The target was a helix-turn-helix protein from Gammaproteobacteria, possibly a single domain of it, with this sequence: MTISIQKHDTVVAGLMQDILRQAQDRGWSQGELAERASVPDSSISRIKRTGRADLATLARLASAVGLRLTLVPDSDFTEKLTRGDLF

The starting binder was an antibody Fv, with these heavy-chain and light-chain variable domains: VH: EVQLQESGAELMKPGASVKISCKATGYTISDYAMEWIKQRPGHSLEWIGEINISAGEIYYNEKVKGKVTFTADASSNTAYMQLSSLTSEDSAVYYCARADFGLAYWGQGTTLTVSS VL: DIELTQSPATLSVTPGDSVSLSCRASQSVYGFLHWYQQKSHESPRLLIKYASTLESGIPSRFSGSGSGTDFTLSINSVETEDFGVYFCQQIYSLPSTFGGGTKLDIK

Co-folded model of the target and the binder:
């Protein structure tokens, strides 16, 4: 999942909506997602209201739908590194 | 399809109490927080508070503390807001709305008129 | 509580004009701001989520920008169906709060 740099403040909301869509595609209820992620069901309803979650909770939810949170180089940073602009 | 159906308009006397219902269809109300919003004629929207059934959490705006009580009945998929000790300042349209990364689904509004 | 100040209070335009509506927060709400439209005798309608994300089904002439304390809702080429009142809402901290609204009148 790639997030635009202009949306740093709301990246968790975007990621969580993607995770919920993955669970929906599998036909899971919210309770089933919560169980598989080993998080309280209330955590999901709070995230839906706030658009925020701690990283551990988000990682558990992602893992439950077969996704892994990871860092990738920024495309601009990767291009600069390839050209040697960073050194 | 997600819908929120509120109870009908109310005409009340000062000092009475009223209970407004918000019946949800198309989803399970315990999966989302339900928010309540007040709008007096000529005024903006005022956030009254929220109930999150699965979390057992209720939050009231301090401005309405002691005036408002939220409840919900999971078996009927219905949220409720009770207003007590009514005054003319309580005359407004009251909305319920589902909190899902923004308020995309609103009830149709319940008009409350408090007159002597 | 976080106060949201909307300006102008009223804006009168001719269909086809482009307009910008302002929402200013008393402290940073980061990107946790939504925009709504309300027409006479209707419930509010969600337009923009998280400052800049267009809600599904909303025409592309609507856009949002800003972060922190200063936010803008833009309507490119206003149509007659766009008249109504526009509200911003912050959802960063409780209690959630709304701006006072901007009334968009069609000349």

The site comprised helical target residues from Ala13 to Leu20, Gln30, a helical stretch from Asp41 to Thr50, and loop residues including Asp9, Thr10, Gly51 and Arg52. Numbering ran sequentially along each chain rather than following an antibody scheme. All structures and binding effects described here were computed, not observed. Each design was compared with the reference, the best design up to that point.

Heavy-chain Asp100Trp altered a CDR-H3 residue that only grazed target Lys48. Applied to the starting binder, it was predicted to be highly detrimental. No reliable pose emerged, so contacts could not explain the result, although the edit added bulk and removed a negative charge near a basic stretch of the target.

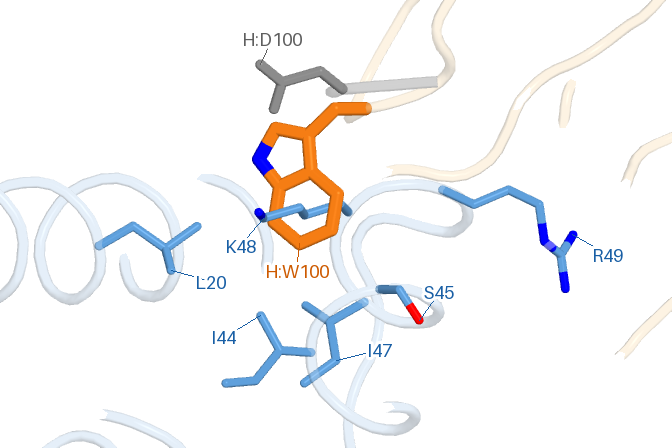
Heavy-chain Asp100Trp, laid onto the earlier pose near target Lys48 and Arg49, with the old side chain gray, the new one orange and target residues blue. Each close-up shows one of several predicted models, with close polar atoms joined by dashes; the text follows the consensus of the predictions, so the two can differ.

Light-chain Gly31Thr + Phe32Tyr changed CDR-L1, where the glycine brushed target Asp9 and Thr10 and the phenylalanine lay against both and Arg52. The modelled complex bound less tightly than the reference. The threonine hydrogen-bonded to target Asp9, but the tyrosine packed only against Arg52, and heavy-chain Phe101 lost target Leu20. The new bonds apparently did not repay the lost packing.

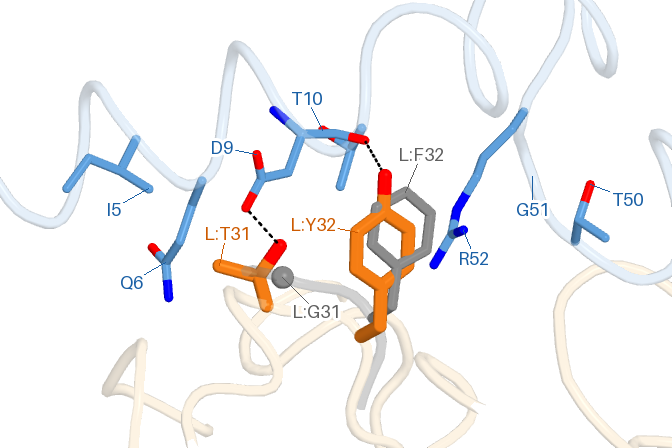
Light-chain Gly31Thr + Phe32Tyr beside target Asp9, Thr10 and Arg52.

Heavy-chain Ala33Asn + Glu50Trp + Phe101Leu replaced an alanine resting on target Arg49, a glutamate salt-bridged to that arginine, and a CDR-H3 phenylalanine contacting target Ala13, Met16, Gln17, Leu20, Ile47, Lys48 and Gly51. The expected effect on affinity was severely detrimental. The variant could not be placed with confidence; losing the charge pair or the broad aromatic contact could each have contributed.

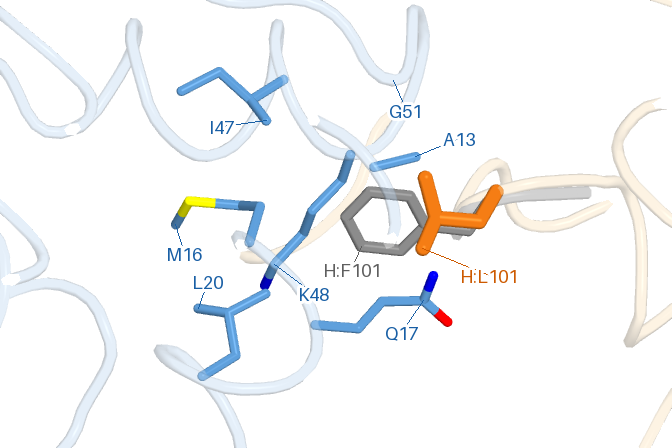
Heavy-chain Phe101Leu, laid onto the earlier pose among target Met16, Leu20 and Ile47.

Light-chain Tyr50Lys + Leu94Gln removed a CDR-L2 ring lying on target Thr10 and Ala13 and a CDR-L3 leucine at the fringe of target Arg49. The pair was predicted to harm binding greatly. No dependable complex was obtained. Exchanging a packed ring for a flexible cation seemed the likelier cause, but it was not isolated.

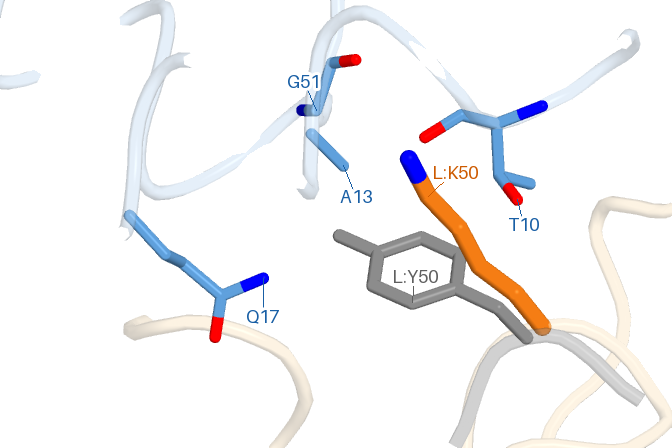
Light-chain Tyr50Lys, laid onto the earlier pose near target Thr10 and Ala13.

Heavy-chain Asn52Leu replaced a CDR-H2 hydrogen bond donor or acceptor for target Ser45. The complex was computed to bind more tightly, and this design became the reference. The leucine settled against target Ser45 and Arg46, and Ser45 traded its hydrogen bond with heavy-chain Ser54 for one with the heavy-chain Asp31 backbone. Nonpolar packing here was probably worth more than bonds that water could also supply.

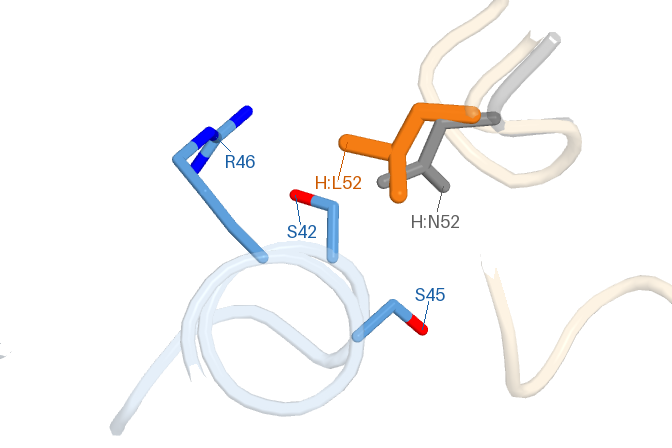
Heavy-chain Asn52Leu beside target Ser42, Ser45 and Arg46.

Light-chain Lys49Gln changed a framework residue in marginal contact with target Gln17. Its predicted effect on affinity was strongly detrimental. The glutamine remained just as marginal, while heavy-chain Leu52 lost target Ser45 and heavy-chain Phe101 lost target Ile47 and Gly51. These losses suggested a shifted pose, for which the local contacts offered no explanation.

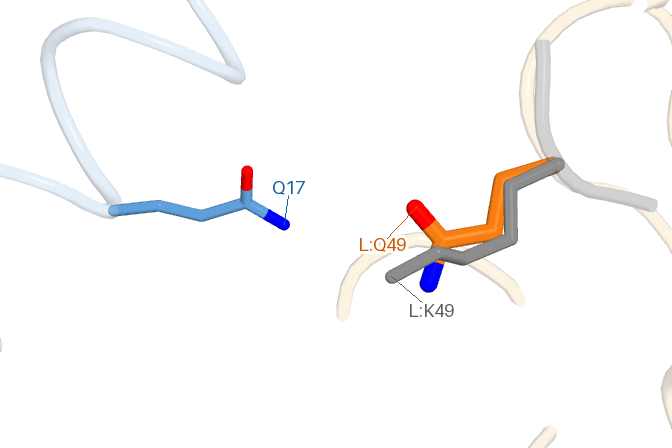
Light-chain Lys49Gln near target Gln17.

Heavy-chain Tyr32Asn + light-chain Tyr30Leu + light-chain Tyr92Asp replaced tyrosines packed on target Lys48, Asp9 and Arg52, respectively. The combination was predicted to benefit binding and was carried forward. The aspartate kept its position's backbone hydrogen bond to target Arg52 and added a salt bridge, the leucine still covered Asp9, and the asparagine only skimmed Ser45 and Lys48. The new charge pair was a plausible source of the gain, though no edit was tested separately.

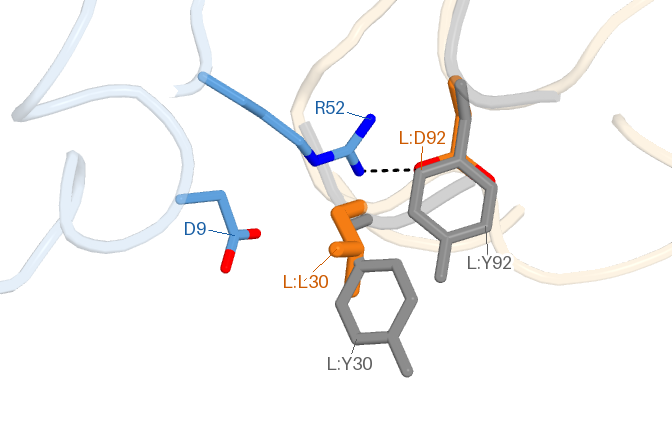
Light-chain Tyr30Leu + Tyr92Asp beside target Asp9 and Arg52.

Heavy-chain Ala33Leu enlarged the CDR-H1 residue resting on target Arg49. The modelled complex bound far less tightly than the reference and had no reliable pose. Since asparagine here had also been part of a design that fared badly, the space beside the arginine probably suited only a small side chain.

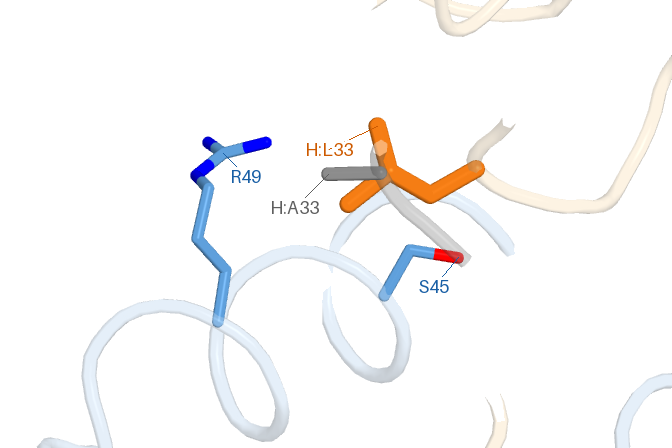
Heavy-chain Ala33Leu near target Ser45 and Arg49.

Heavy-chain Phe101Tyr + light-chain Lys49Arg + light-chain Ile91Thr altered the broadly packed CDR-H3 ring and residues grazing target Gln17 and target Arg49 and Thr50, respectively. The expected effect on affinity was detrimental. The tyrosine lost target Met16, Gln17, Leu20 and Ile47, and neither light-chain replacement held a steady contact. A hydroxyl may have been ill suited to this largely nonpolar patch.

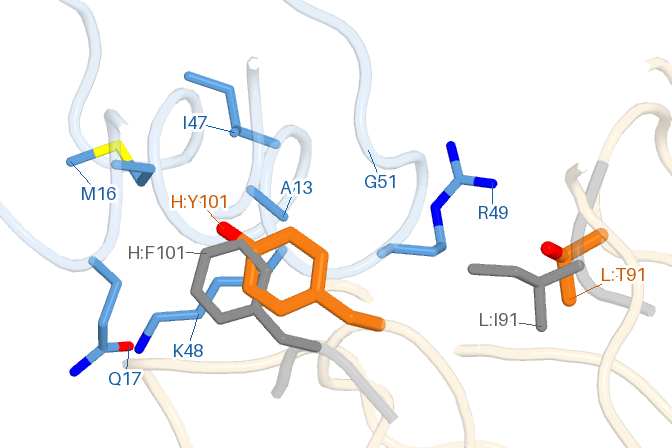
Heavy-chain Phe101Tyr + light-chain Ile91Thr with target Met16, Ile47 and Arg49.

Heavy-chain Asp100Trp was then applied to the updated reference, where the aspartate still lay at the edge of target Lys48. It was predicted to be detrimental, though less so than before. The tryptophan now packed against target Leu20 and Lys48, so added contact alone was insufficient. Both results were consistent with a useful negative charge at this position, or a cost to bulk.

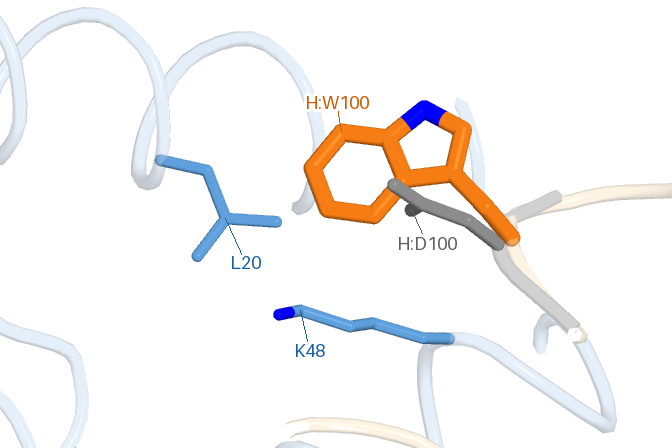
Heavy-chain Asp100Trp beside target Leu20 and Lys48.

Heavy-chain Ser30Gly + light-chain Leu30Tyr + light-chain Lys49Trp changed a serine brushing target Asp41 and Ser45, the leucine on target Asp9, and the lysine near target Gln17. The complex was computed to bind much less tightly. The glycine backbone hydrogen-bonded to target Ser45, but neither new ring packed well, and light-chain Phe32 lost target Asp9. A loosened hold on that loop may have contributed.

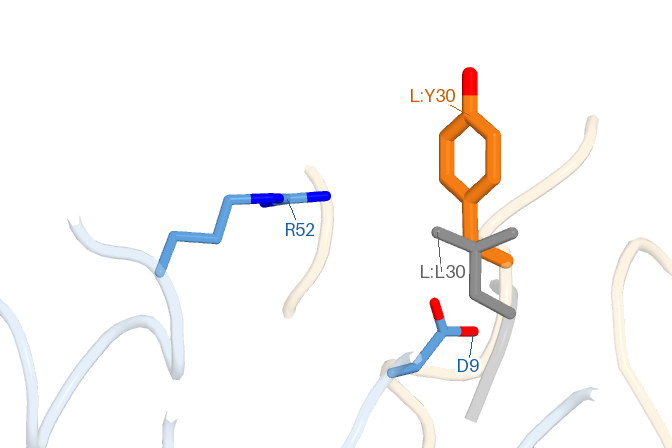
Light-chain Leu30Tyr near target Asp9 and Arg52.

Heavy-chain Ala99Asn + light-chain Lys49Gln replaced a CDR-H3 alanine lying on target Arg49 and the lysine that grazed target Gln17. The predicted effect on affinity was beneficial, and this design became the reference. The asparagine stayed against target Arg49, the glutamine hydrogen-bonded to target Gln17, and heavy-chain Asn32 gained a hydrogen bond to target Lys48. Because Lys49Gln alone had fared badly earlier, its value apparently depended on the accompanying edit or the intervening ones.

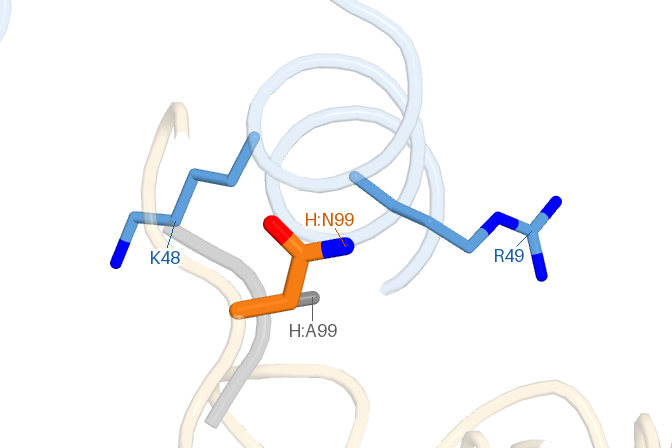
Heavy-chain Ala99Asn beside target Lys48 and Arg49.

Heavy-chain Phe101Tyr + light-chain Gly31Asp changed the ring on the nonpolar patch and a glycine whose backbone now hydrogen-bonded to target Asp9. Together they were predicted to be very damaging to binding. No trustworthy pose was found. Repulsion between the new aspartate and target Asp9 was possible, as was a poorly accommodated hydroxyl.

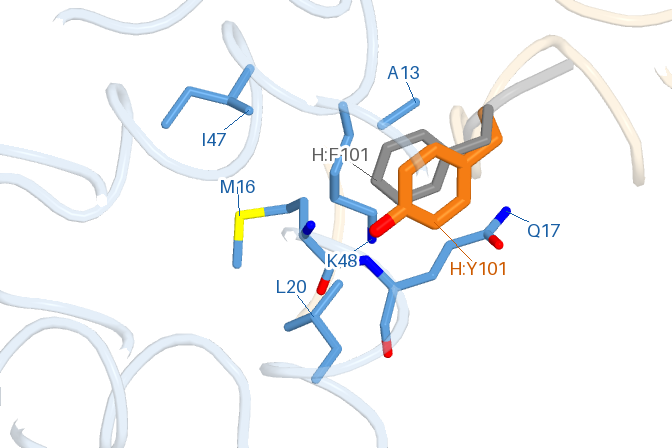
Heavy-chain Phe101Tyr among target Ala13, Met16, Leu20 and Ile47.

Light-chain Leu94Ile altered a residue that by then had no persistent target contact. The modelled complex bound about as tightly as the reference, which was retained. The isoleucine made no lasting contact either, so a neutral result was reasonable for this conservative exchange.

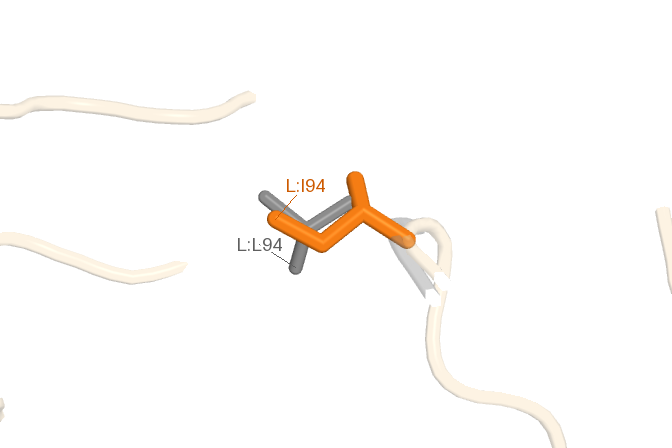
Light-chain Leu94Ile, with no target residue near enough to be drawn.

Heavy-chain Asp31Gln + Glu50Thr + Phe101Tyr replaced an aspartate that lay on target Gln30 and close to the like-charged Asp41, the salt-bridge partner of target Arg49, and the CDR-H3 ring. The expected effect on affinity was strongly detrimental. The glutamine kept backbone hydrogen bonds to target Gln30 and Ser45, but the threonine scarcely reached Arg49 and the tyrosine lost Ile47. The broken salt bridge probably outweighed any relief of repulsion, especially as heavy-chain Asn32 also lost its bond to target Lys48.

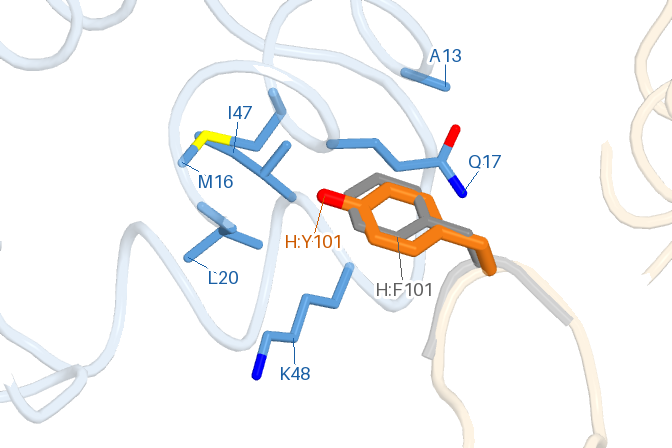
Heavy-chain Phe101Tyr with target Met16, Leu20, Ile47 and Lys48.

Heavy-chain Asn99His + heavy-chain Phe101Leu + light-chain Phe32Tyr changed residues lying on target Arg49, the nonpolar patch, and target Asp9, Thr10, Gly51 and Arg52, respectively. The set was predicted to weaken binding greatly. The histidine and tyrosine hydrogen-bonded to the backbones of target Arg49 and Asp9, but the leucine missed Leu20 and Ile47, and the tyrosine gave up packing on Asp9 and Gly51. New polar bonds again seemed poor compensation for lost packing.

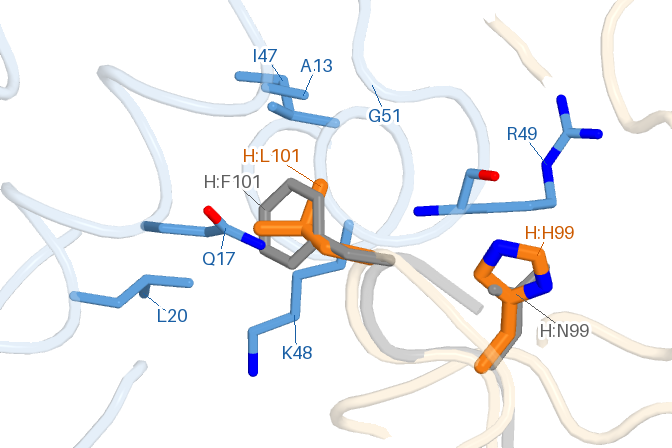
Heavy-chain Asn99His + Phe101Leu with target Leu20, Ile47 and Arg49.

The best design overall carried heavy-chain Tyr32Asn + Asn52Leu + Ala99Asn and light-chain Tyr30Leu + Lys49Gln + Tyr92Asp. It had a confidently modelled interface and was predicted to bind far better than the starting binder. Its sequence was: VH: EVQLQESGAELMKPGASVKISCKATGYTISDNAMEWIKQRPGHSLEWIGEILISAGEIYYNEKVKGKVTFTADASSNTAYMQLSSLTSEDSAVYYCARNDFGLAYWGQGTTLTVSS VL: DIELTQSPATLSVTPGDSVSLSCRASQSVLGFLHWYQQKSHESPRLLIQYASTLESGIPSRFSGSGSGTDFTLSINSVETEDFGVYFCQQIDSLPSTFGGGTKLDIK

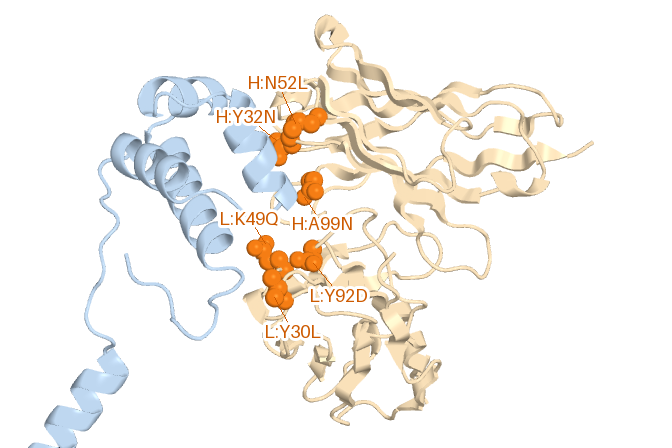
The whole final complex, with the target pale blue, the binder pale orange and side chains differing from the start as orange spheres.

The predictions favored phenylalanine at heavy-chain 101, covering the target patch around Ala13, Met16, Leu20 and Ile47 while its backbone bonded to Lys48. Every design with tyrosine or leucine there fared worse, although each carried other edits. They also favored acidic partners for the target's arginines: heavy-chain Glu50 for Arg49, heavy-chain Glu57 for Arg46 and Arg49, and light-chain Asp92 for Arg52. Leucine suited heavy-chain 52, against target Ser45 and Arg46, while light-chain Leu30, Gly31, Phe32 and Tyr50 held the region from target Asp9 to Ala13. Neutral amides at heavy-chain 32 and 99 and light-chain 49 worked in combination, meeting target Lys48, Arg49 and Gln17. The predictions disfavored enlarging heavy-chain Ala33, placing tryptophan at heavy-chain 100, and, less certainly, removing the Glu50 charge from the heavy chain or trading the packing of either phenylalanine for extra hydrogen bonds.